A minibinder for the sliding clamp of Paenibacillus DNA polymerase III

The surface we want to cover is an exposed strand edge with short helices on either side, largely hydrophobic but with charged residues at its rim. It belongs to the DNA polymerase III beta sliding clamp C-terminal domain-containing protein of Paenibacillus sp. 1011MAR3C5, and our sequence may be just one domain of it.

Here is the target: MPSVAKLMPASFQSEIRLSSKALQRSAERVSVMAEGNLIRLTVLGDRLKLLAKTAEVGDVEDEVQLASVHGEVFSVALNGSFLTEIMRCIHSEQVSLQLTGSRGPVMIVPIREQRDALYLLTPVLTSTGF

And here is the starting binder, 89 residues long: GKSYSQLAIIRNGRILEFPGSRADDPNLSDEEYVRRFRKTYKSIDFLALANVSDEDFEKAVDIYNNAEKYSDEELVRKLRRIIEKARRQ

Predicted structure:
Amino acid sequence: MPSVAKLMPASFQSEIRLSSKALQRSAERVSVMAEGNLIRLTVLGDRLKLLAKTAEVGDVEDEVQLASVHGEVFSVALNGSFLTEIMRCIHSEQVSLQLTGSRGPVMIVPIREQRDALYLLTPVLTSTGF
Amino acid sequence: GKSYSQLAIIRNGRILEFPGSRADDPNLSDEEYVRRFRKTYKSIDFLALANVSDEDFEKAVDIYNNAEKYSDEELVRKLRRIIEKARRQ
Repeated sequence: MPSVAKLMPASFQSEIRLSSKALQRSAERVSVMAEGNLIRLTVLGDRLKLLAKTAEVGDVEDEVQLASVHGEVFSVALNGSFLTEIMRCIHSEQVSLQLTGSRGPVMIVPIREQRDALYLLTPVLTSTGF
Repeated sequence: GKSYSQLAIIRNGRILEFPGSRADDPNLSDEEYVRRFRKTYKSIDFLALANVSDEDFEKAVDIYNNAEKYSDEELVRKLRRIIEKARRQ
């Protein structure tokens, strides 16, 4: 596999910062019923919308207030189970989500000083529009 | 652009990618790739590797860098051993 430099994006297109606990709770709630474990994150002004389709009843959505937004608006489909598991590992007060494009990886960065692992989660790329 | 693994831990300037990256087998259907990823993920607590000692994280990276030498089962077993050791600390 390539080195860290080859896997790390040279820059990111956008960044949001928000409460780690709020994102964890929202991802857990939306992912429980998500068909195929798919959730879509969309930045709308100063809020993050989480959306999932359900097998039975249509859409489930939730919104989380953002602490900051920088860069272009982004929308990305992720595996909600993986996002939830990552958020359970993050104990900092805030987290940064850094997007390198709608098809590029999302960096999930705890905002704290020590013993920080960073997480990379790639979008779900499907032939169906989600 | 380069394909990435669905999940990676980045720590101390190193990357530990979840085994079974799609980039290593471009002929996999999306369904087969997801099935392999879920099987491996359920076999180990991969995200626990984010919290192991620096020494053990480097061992995990070394195992990953030699992943082509191992079957999926051997890879899972080697990584699980590191996680179990870390839980005893």

Every structure and outcome we discuss is a computer's prediction, and none is a measurement made at the bench.

At the outset, the binder's first strand pairs with the target's L118 and L120, its second strand lies over the target's V4 and L7, and its helices meet the target's F82 through C89. A script makes each variant from the current lead, the best design so far. Mutations are always in the binder.

We begin with A8V+E17W+R38L+L47Y. A8 shares a backbone hydrogen bond with the target's L120, and L47 rests against its E85, I86, C89 and Y119, while E17 and R38 only graze it. The variant ranks far worse, and no reliable binding pose emerges. Tyrosine may crowd position 47, but any of the mutations could be responsible.

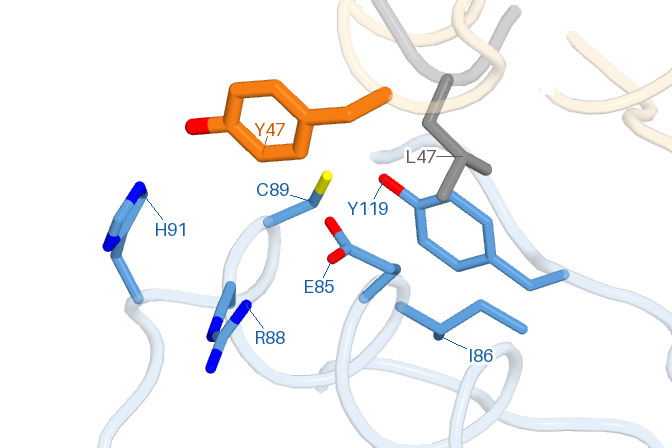
L47Y, laid onto the earlier pose near the target's E85, I86, C89 and Y119, with the old side chain gray, the new one orange and target residues blue. Each close-up shows one of several predicted models, with close polar atoms joined by dashes; a bond that most other predictions lack is treated as absent in the text.

Y4W+L47R changes that same leucine, along with a loop tyrosine that brushes the target's T122. Predicted affinity decreases. W4 remains marginal. R47 forms a salt bridge with the target's E85, but sits near its positive R88 and gives up I86 and Y119. Repulsion and lost packing may outweigh the bridge.

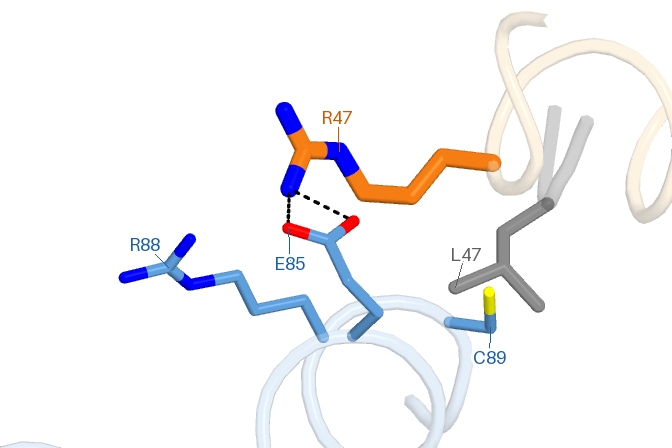
L47R beside the target's E85, R88 and C89, with the old binder laid onto the new pose.

Now consider I10L alone. I10 nestles among the target's M8, M107, L118 and L120, and its backbone bonds to L118. The variant is far inferior by the score, with no dependable pose. Leucine is the same size but branches farther from the backbone, so shape, or isoleucine's preference for strands, probably matters.

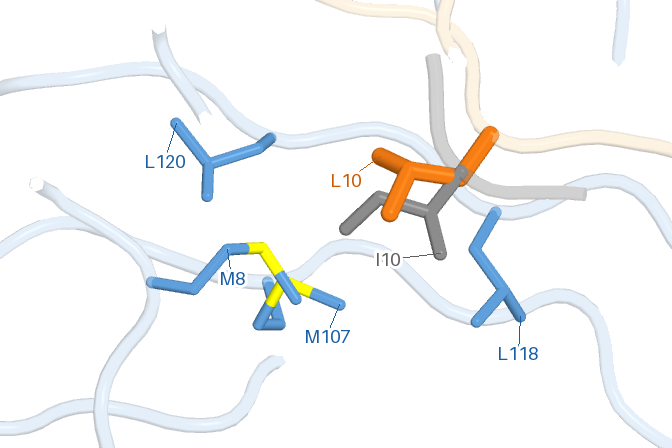
I10L among the target's M8, M107, L118 and L120.

K2F+I9Y+I10V+G13M alters I10 and its neighbor I9, which leans on the target's Y119. K2 has no stable contact, and G13 skims the target's V4. This ranks much worse, and the model cannot place it confidently. The strand mutations are natural suspects, though they are not separated here.

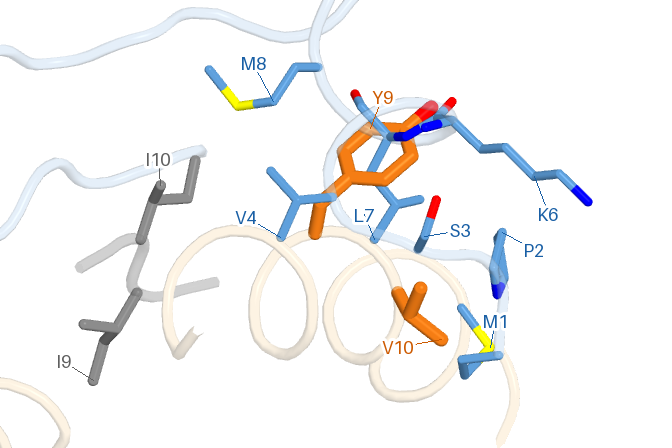
I10V and I9Y, laid onto the earlier pose, with the target's M1 through V4 and K6 through M8.

F18N replaces a loop phenylalanine with no lasting target contact. Predicted affinity increases, and this becomes the current lead. N18 has no lasting contact either, although the binder's R11 now lies against the target's A117. Asparagine may suit the loop better, but the contacts do not really explain the gain.

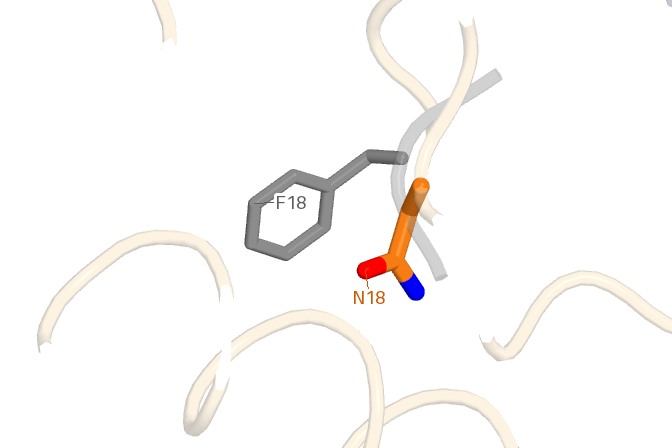
F18N, with no target residue near enough to draw.

Next comes S3A+I9V+I10V+Y41M. In the current lead, S3 touches the target's L125, I9 its Y119, and I10 its M8, M107 and L118, while Y41 rests on F82 and hydrogen-bonds to E85. The variant ranks worse. The pose shifts, taking A3 to the target's N37 and N79. Both valines keep contact, but V10 no longer reaches M107, and M41 loses F82 and the hydrogen bond. Thinner packing is a plausible cause.

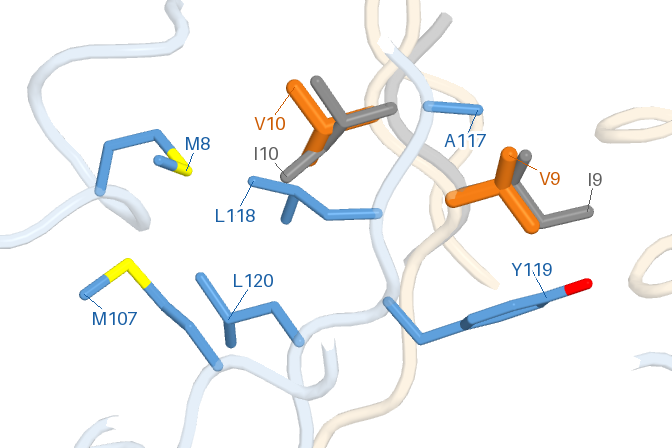
I10V and I9V beside the target's M8, M107, L118, Y119 and L120.

Y41R+N65S changes the same tyrosine and an asparagine that grazes the target's M1. Predicted affinity decreases sharply. R41 makes a salt bridge with the target's E85 but leaves F82, and S65 has no stable contact. An exposed charge pair may be a poor trade for aromatic packing, though N65S could contribute.

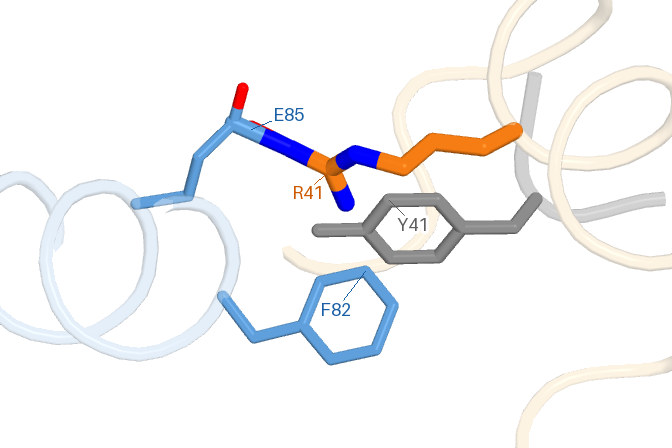
Y41R next to the target's F82 and E85.

I9Y now appears by itself, replacing the isoleucine against the target's Y119. By the score it is greatly inferior, and there is no trustworthy pose. This mutation alone could therefore account for the earlier result with K2F+I9Y+I10V+G13M. The ring may be too bulky here.

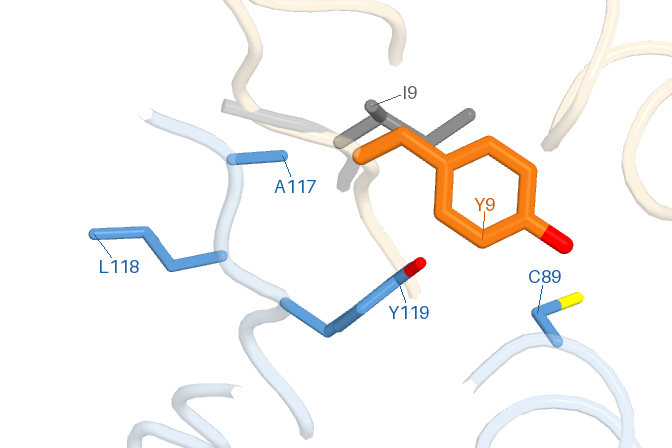
I9Y near the target's C89, A117, L118 and Y119.

With P19W+D54Y we move outward: P19 has no steady partner, and D54 only brushes the target's R115. The variant ranks far worse and finds no convincing pose. The contacts offer little explanation, although either aromatic might disturb the binder's own helices.

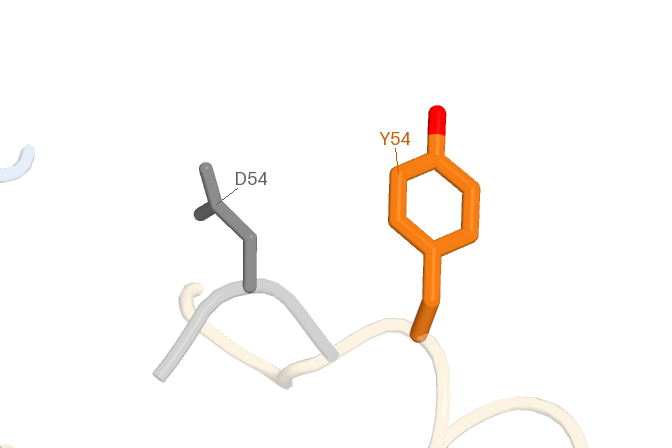
D54Y, laid onto the earlier pose, with no target residue close enough to show.

A8L+Y64N changes the alanine paired with the target's L120 and a helix tyrosine without stable target contact. Predicted affinity decreases steeply, and the pose is uncertain. Leucine may fit the strand poorly, or Y64 may support the binder's fold. We cannot tell which.

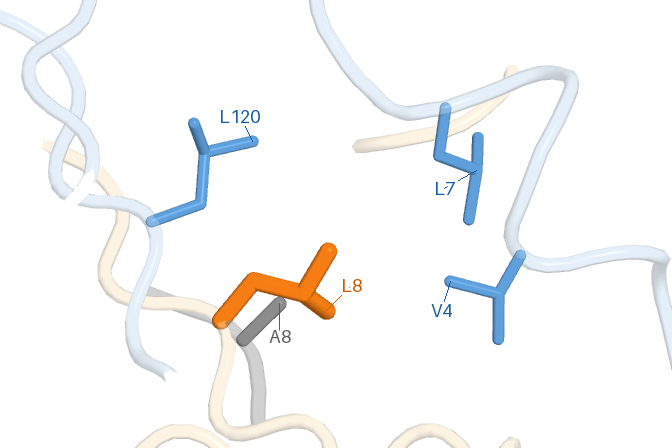
A8L by the target's V4, L7 and L120.

V52Q replaces a loop valine that just reaches the target's R115. It ranks much worse. Q52 holds no steady contact, and the binder's I15 loses the target's M8, although its S3 gains a hydrogen bond to L125. So large an effect from the margin suggests that valine helps organize the binder itself.

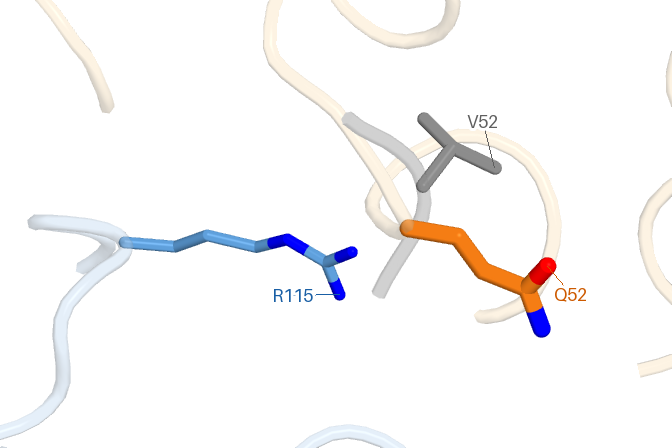
V52Q near the target's R115, with the old binder laid onto the new pose.

V52A+Y64L revisits that valine and the noncontacting Y64. The variant is inferior by the score. The backbone of A52 hydrogen-bonds to the target's R115, while L64 stays off the interface. Lost internal packing is again possible, but the contacts do not account for the decline.

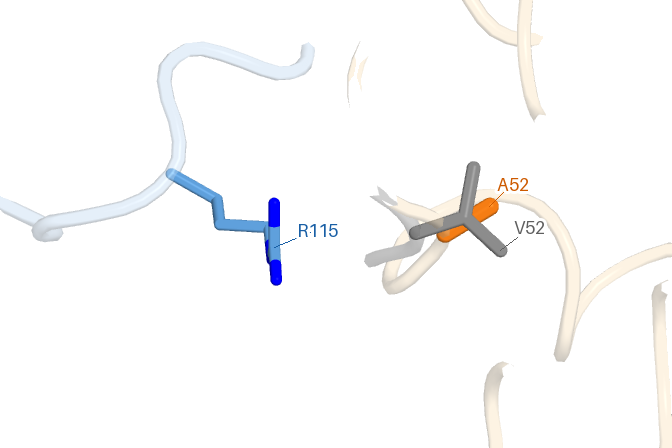
V52A beside the target's R115.

In E17Q+N51P, the original E17 touches the target's V4 and bonds to its backbone, while the backbone of N51 bonds to the target's R115. Predicted affinity decreases greatly, with no well-defined pose. Proline lacks a backbone amide hydrogen and could distort its helix, but the lost charge at 17 may matter too.

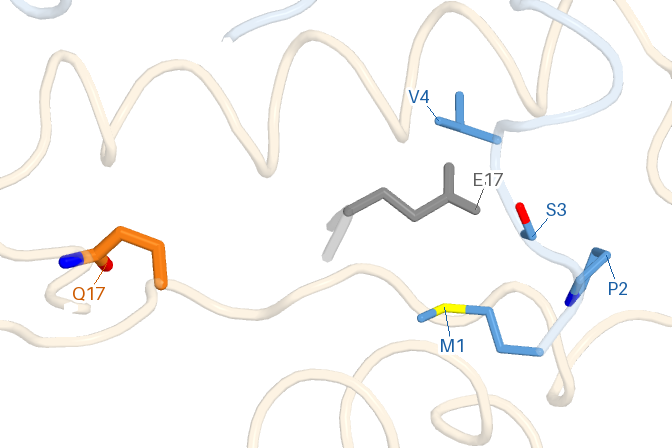
E17Q, laid onto the earlier pose, with the target's M1, P2, S3 and V4.

L7K replaces the binder's strand leucine that rests on the target's I86. The ranking is far worse. K7 leaves I86, touches F82 and forms a salt bridge with E85, while the binder's F37 and Y41 both lose F82. The charge seems to disrupt a hydrophobic cluster.

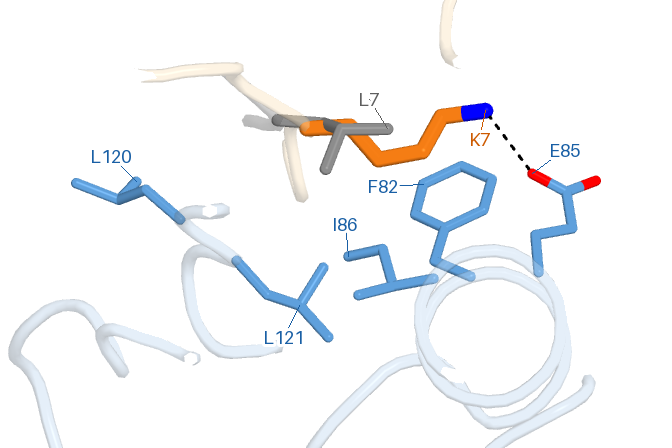
L7K among the target's F82, E85, I86, L120 and L121.

Now we try Q6I+L47A. Q6 touches the target's T122 and holds it through backbone hydrogen bonds, and L47 still lies on E85, I86, C89 and Y119. The variant is superior by the score and takes over as the current lead. I6 preserves the T122 contacts. A47 gives up I86 but gains backbone hydrogen bonds to E85 and Y119, and the binder's N51 now bonds to the backbone of the target's C89. Alanine may let the helix settle closer, and isoleucine may favor an extended backbone, but neither is tested alone.

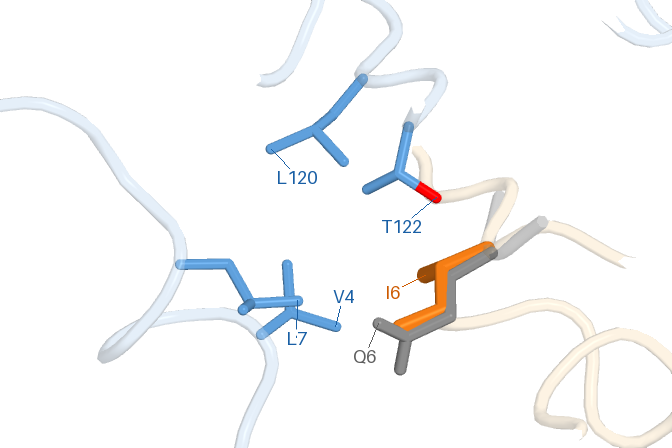
Q6I with the target's V4, L7, L120 and T122.

A8Y+Y41K follows. Here A8 touches the target's V4 while pairing with L120, and Y41 only skims F82. Predicted affinity decreases. Y8 keeps the pairing and lies across the target's L7 and L120, K41 merely grazes S81, and the binder's I6 stops packing against T122. The new ring looks well accommodated, so losing Y41 may be the cost.

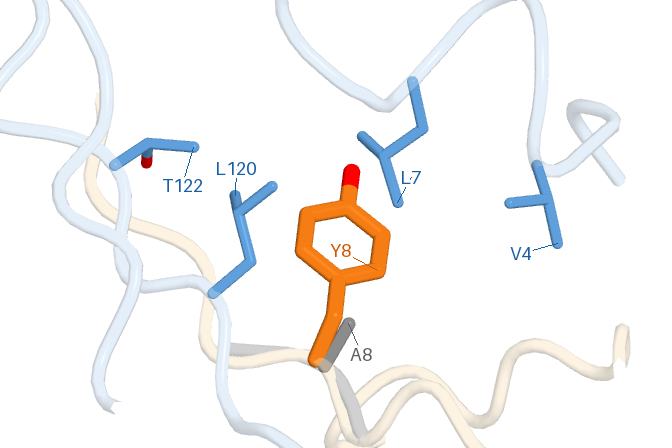
A8Y near the target's V4, L7, L120 and T122.

A8Y+R11K+I15V+D45P changes that alanine again, with Y41 left in place. R11 touches the target's A117 but sits near its positive R115, I15 rests on its V4 and A5, and D45 is close to its negative E85. This ranks better and becomes the current lead. Y8 again covers the target's L7 and L120, K11 keeps A117, and V15 meets V4 and L7. Both close like-charge pairings disappear, though lysine is still positive. Extra packing and less repulsion may both help. A8Y has now appeared on both sides of the ranking, so its companions evidently matter.

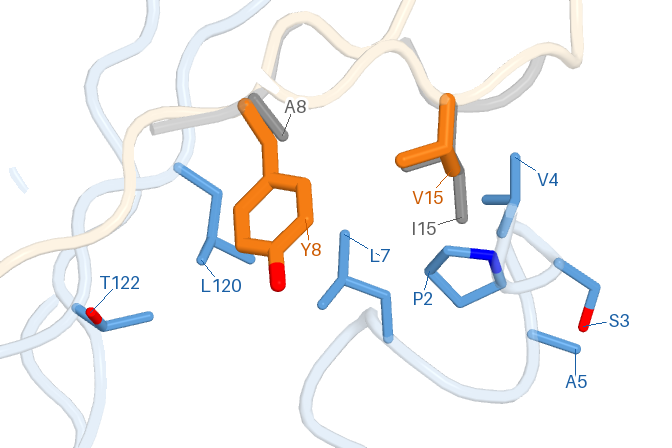
A8Y and I15V beside the target's V4, A5, L7 and L120.

Take L7M+Y8M+R14W+N51Y. The binder's L7 contacts the target's I86 and Y119, and its Y8 covers the target's L7 and L120. R14 brushes the target's V4, and N51 bonds to the backbone of C89. The variant is far inferior by the score and has no credible pose. Flexible methionines may hold the strand less firmly, but the causes cannot be untangled.

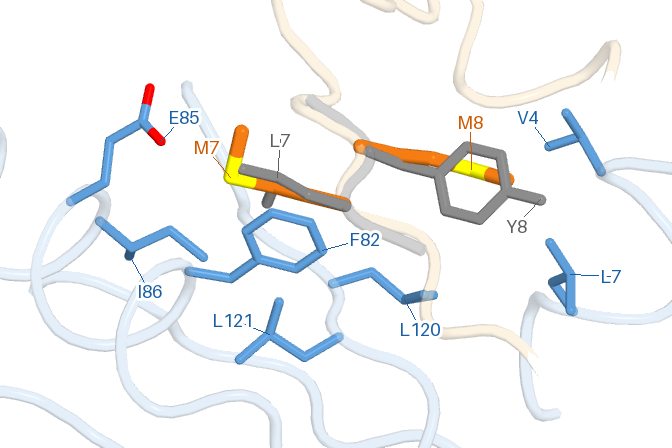
Y8M and L7M among the target's V4, L7, F82, I86 and L120.

L7I changes only the branching of the binder's leucine against the target's I86 and Y119. Predicted affinity decreases markedly. I7 keeps I86 but trades Y119 for F82, and the binder's S3, S5 and I10 lose packing on the target's L125, N79 and M8, respectively. Together with L7K, this suggests that the site needs leucine's shape as well as its hydrophobicity.

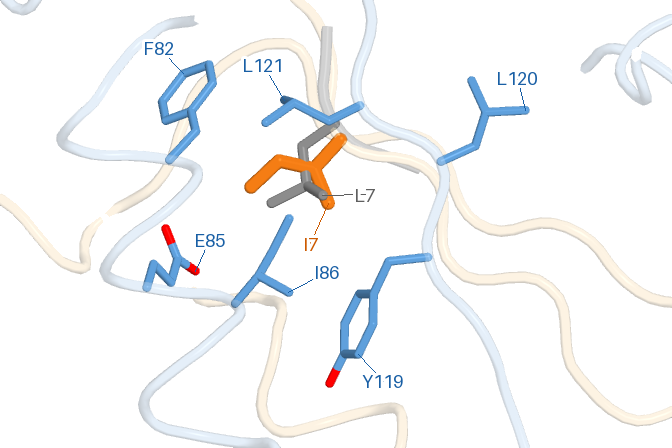
L7I beside the target's F82, I86, Y119 and L121.

The best design overall thus carries Q6I+A8Y+R11K+I15V+F18N+D45P+L47A. It ranks far better than the start, and its interface is predicted with confidence.

Its sequence is: GKSYSILYIIKNGRVLENPGSRADDPNLSDEEYVRRFRKTYKSIPFAALANVSDEDFEKAVDIYNNAEKYSDEELVRKLRRIIEKARRQ

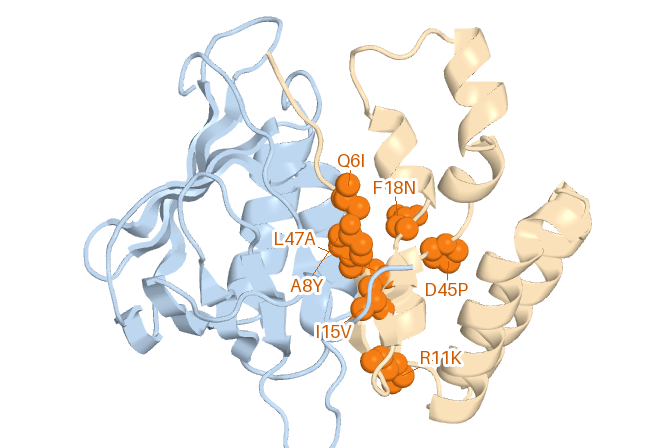
The final complex, with the target pale blue, the binder pale orange and side chains that differ from the start as orange spheres.

So what does this target want? The predictions favor backbone pairing from binder positions 6, 8 and 10 to the target's T122, L120 and L118. Along that strand they favor precisely shaped aliphatic side chains: leucine at 7 against the target's I86 and Y119, isoleucine at 9 against Y119, and isoleucine at 10 among its V4, L7, M8, L118 and L120. Even swapping leucine and isoleucine at 7 or 10 is costly, as is tyrosine at 9.

With support only from combined mutations, they also favor isoleucine at 6, tyrosine at 8 and valine at 15 over the target's L7, alanine at 47 against its C89 and Y119, and less like charge close to its E85 and R115. Away from the core of the interface, they favor asparagine at 18 and keeping the binder's V52 and Y41. And they argue against trading hydrophobic packing for a salt bridge to the target's E85, since the variants that do so from positions 7, 41 and 47 all rank worse.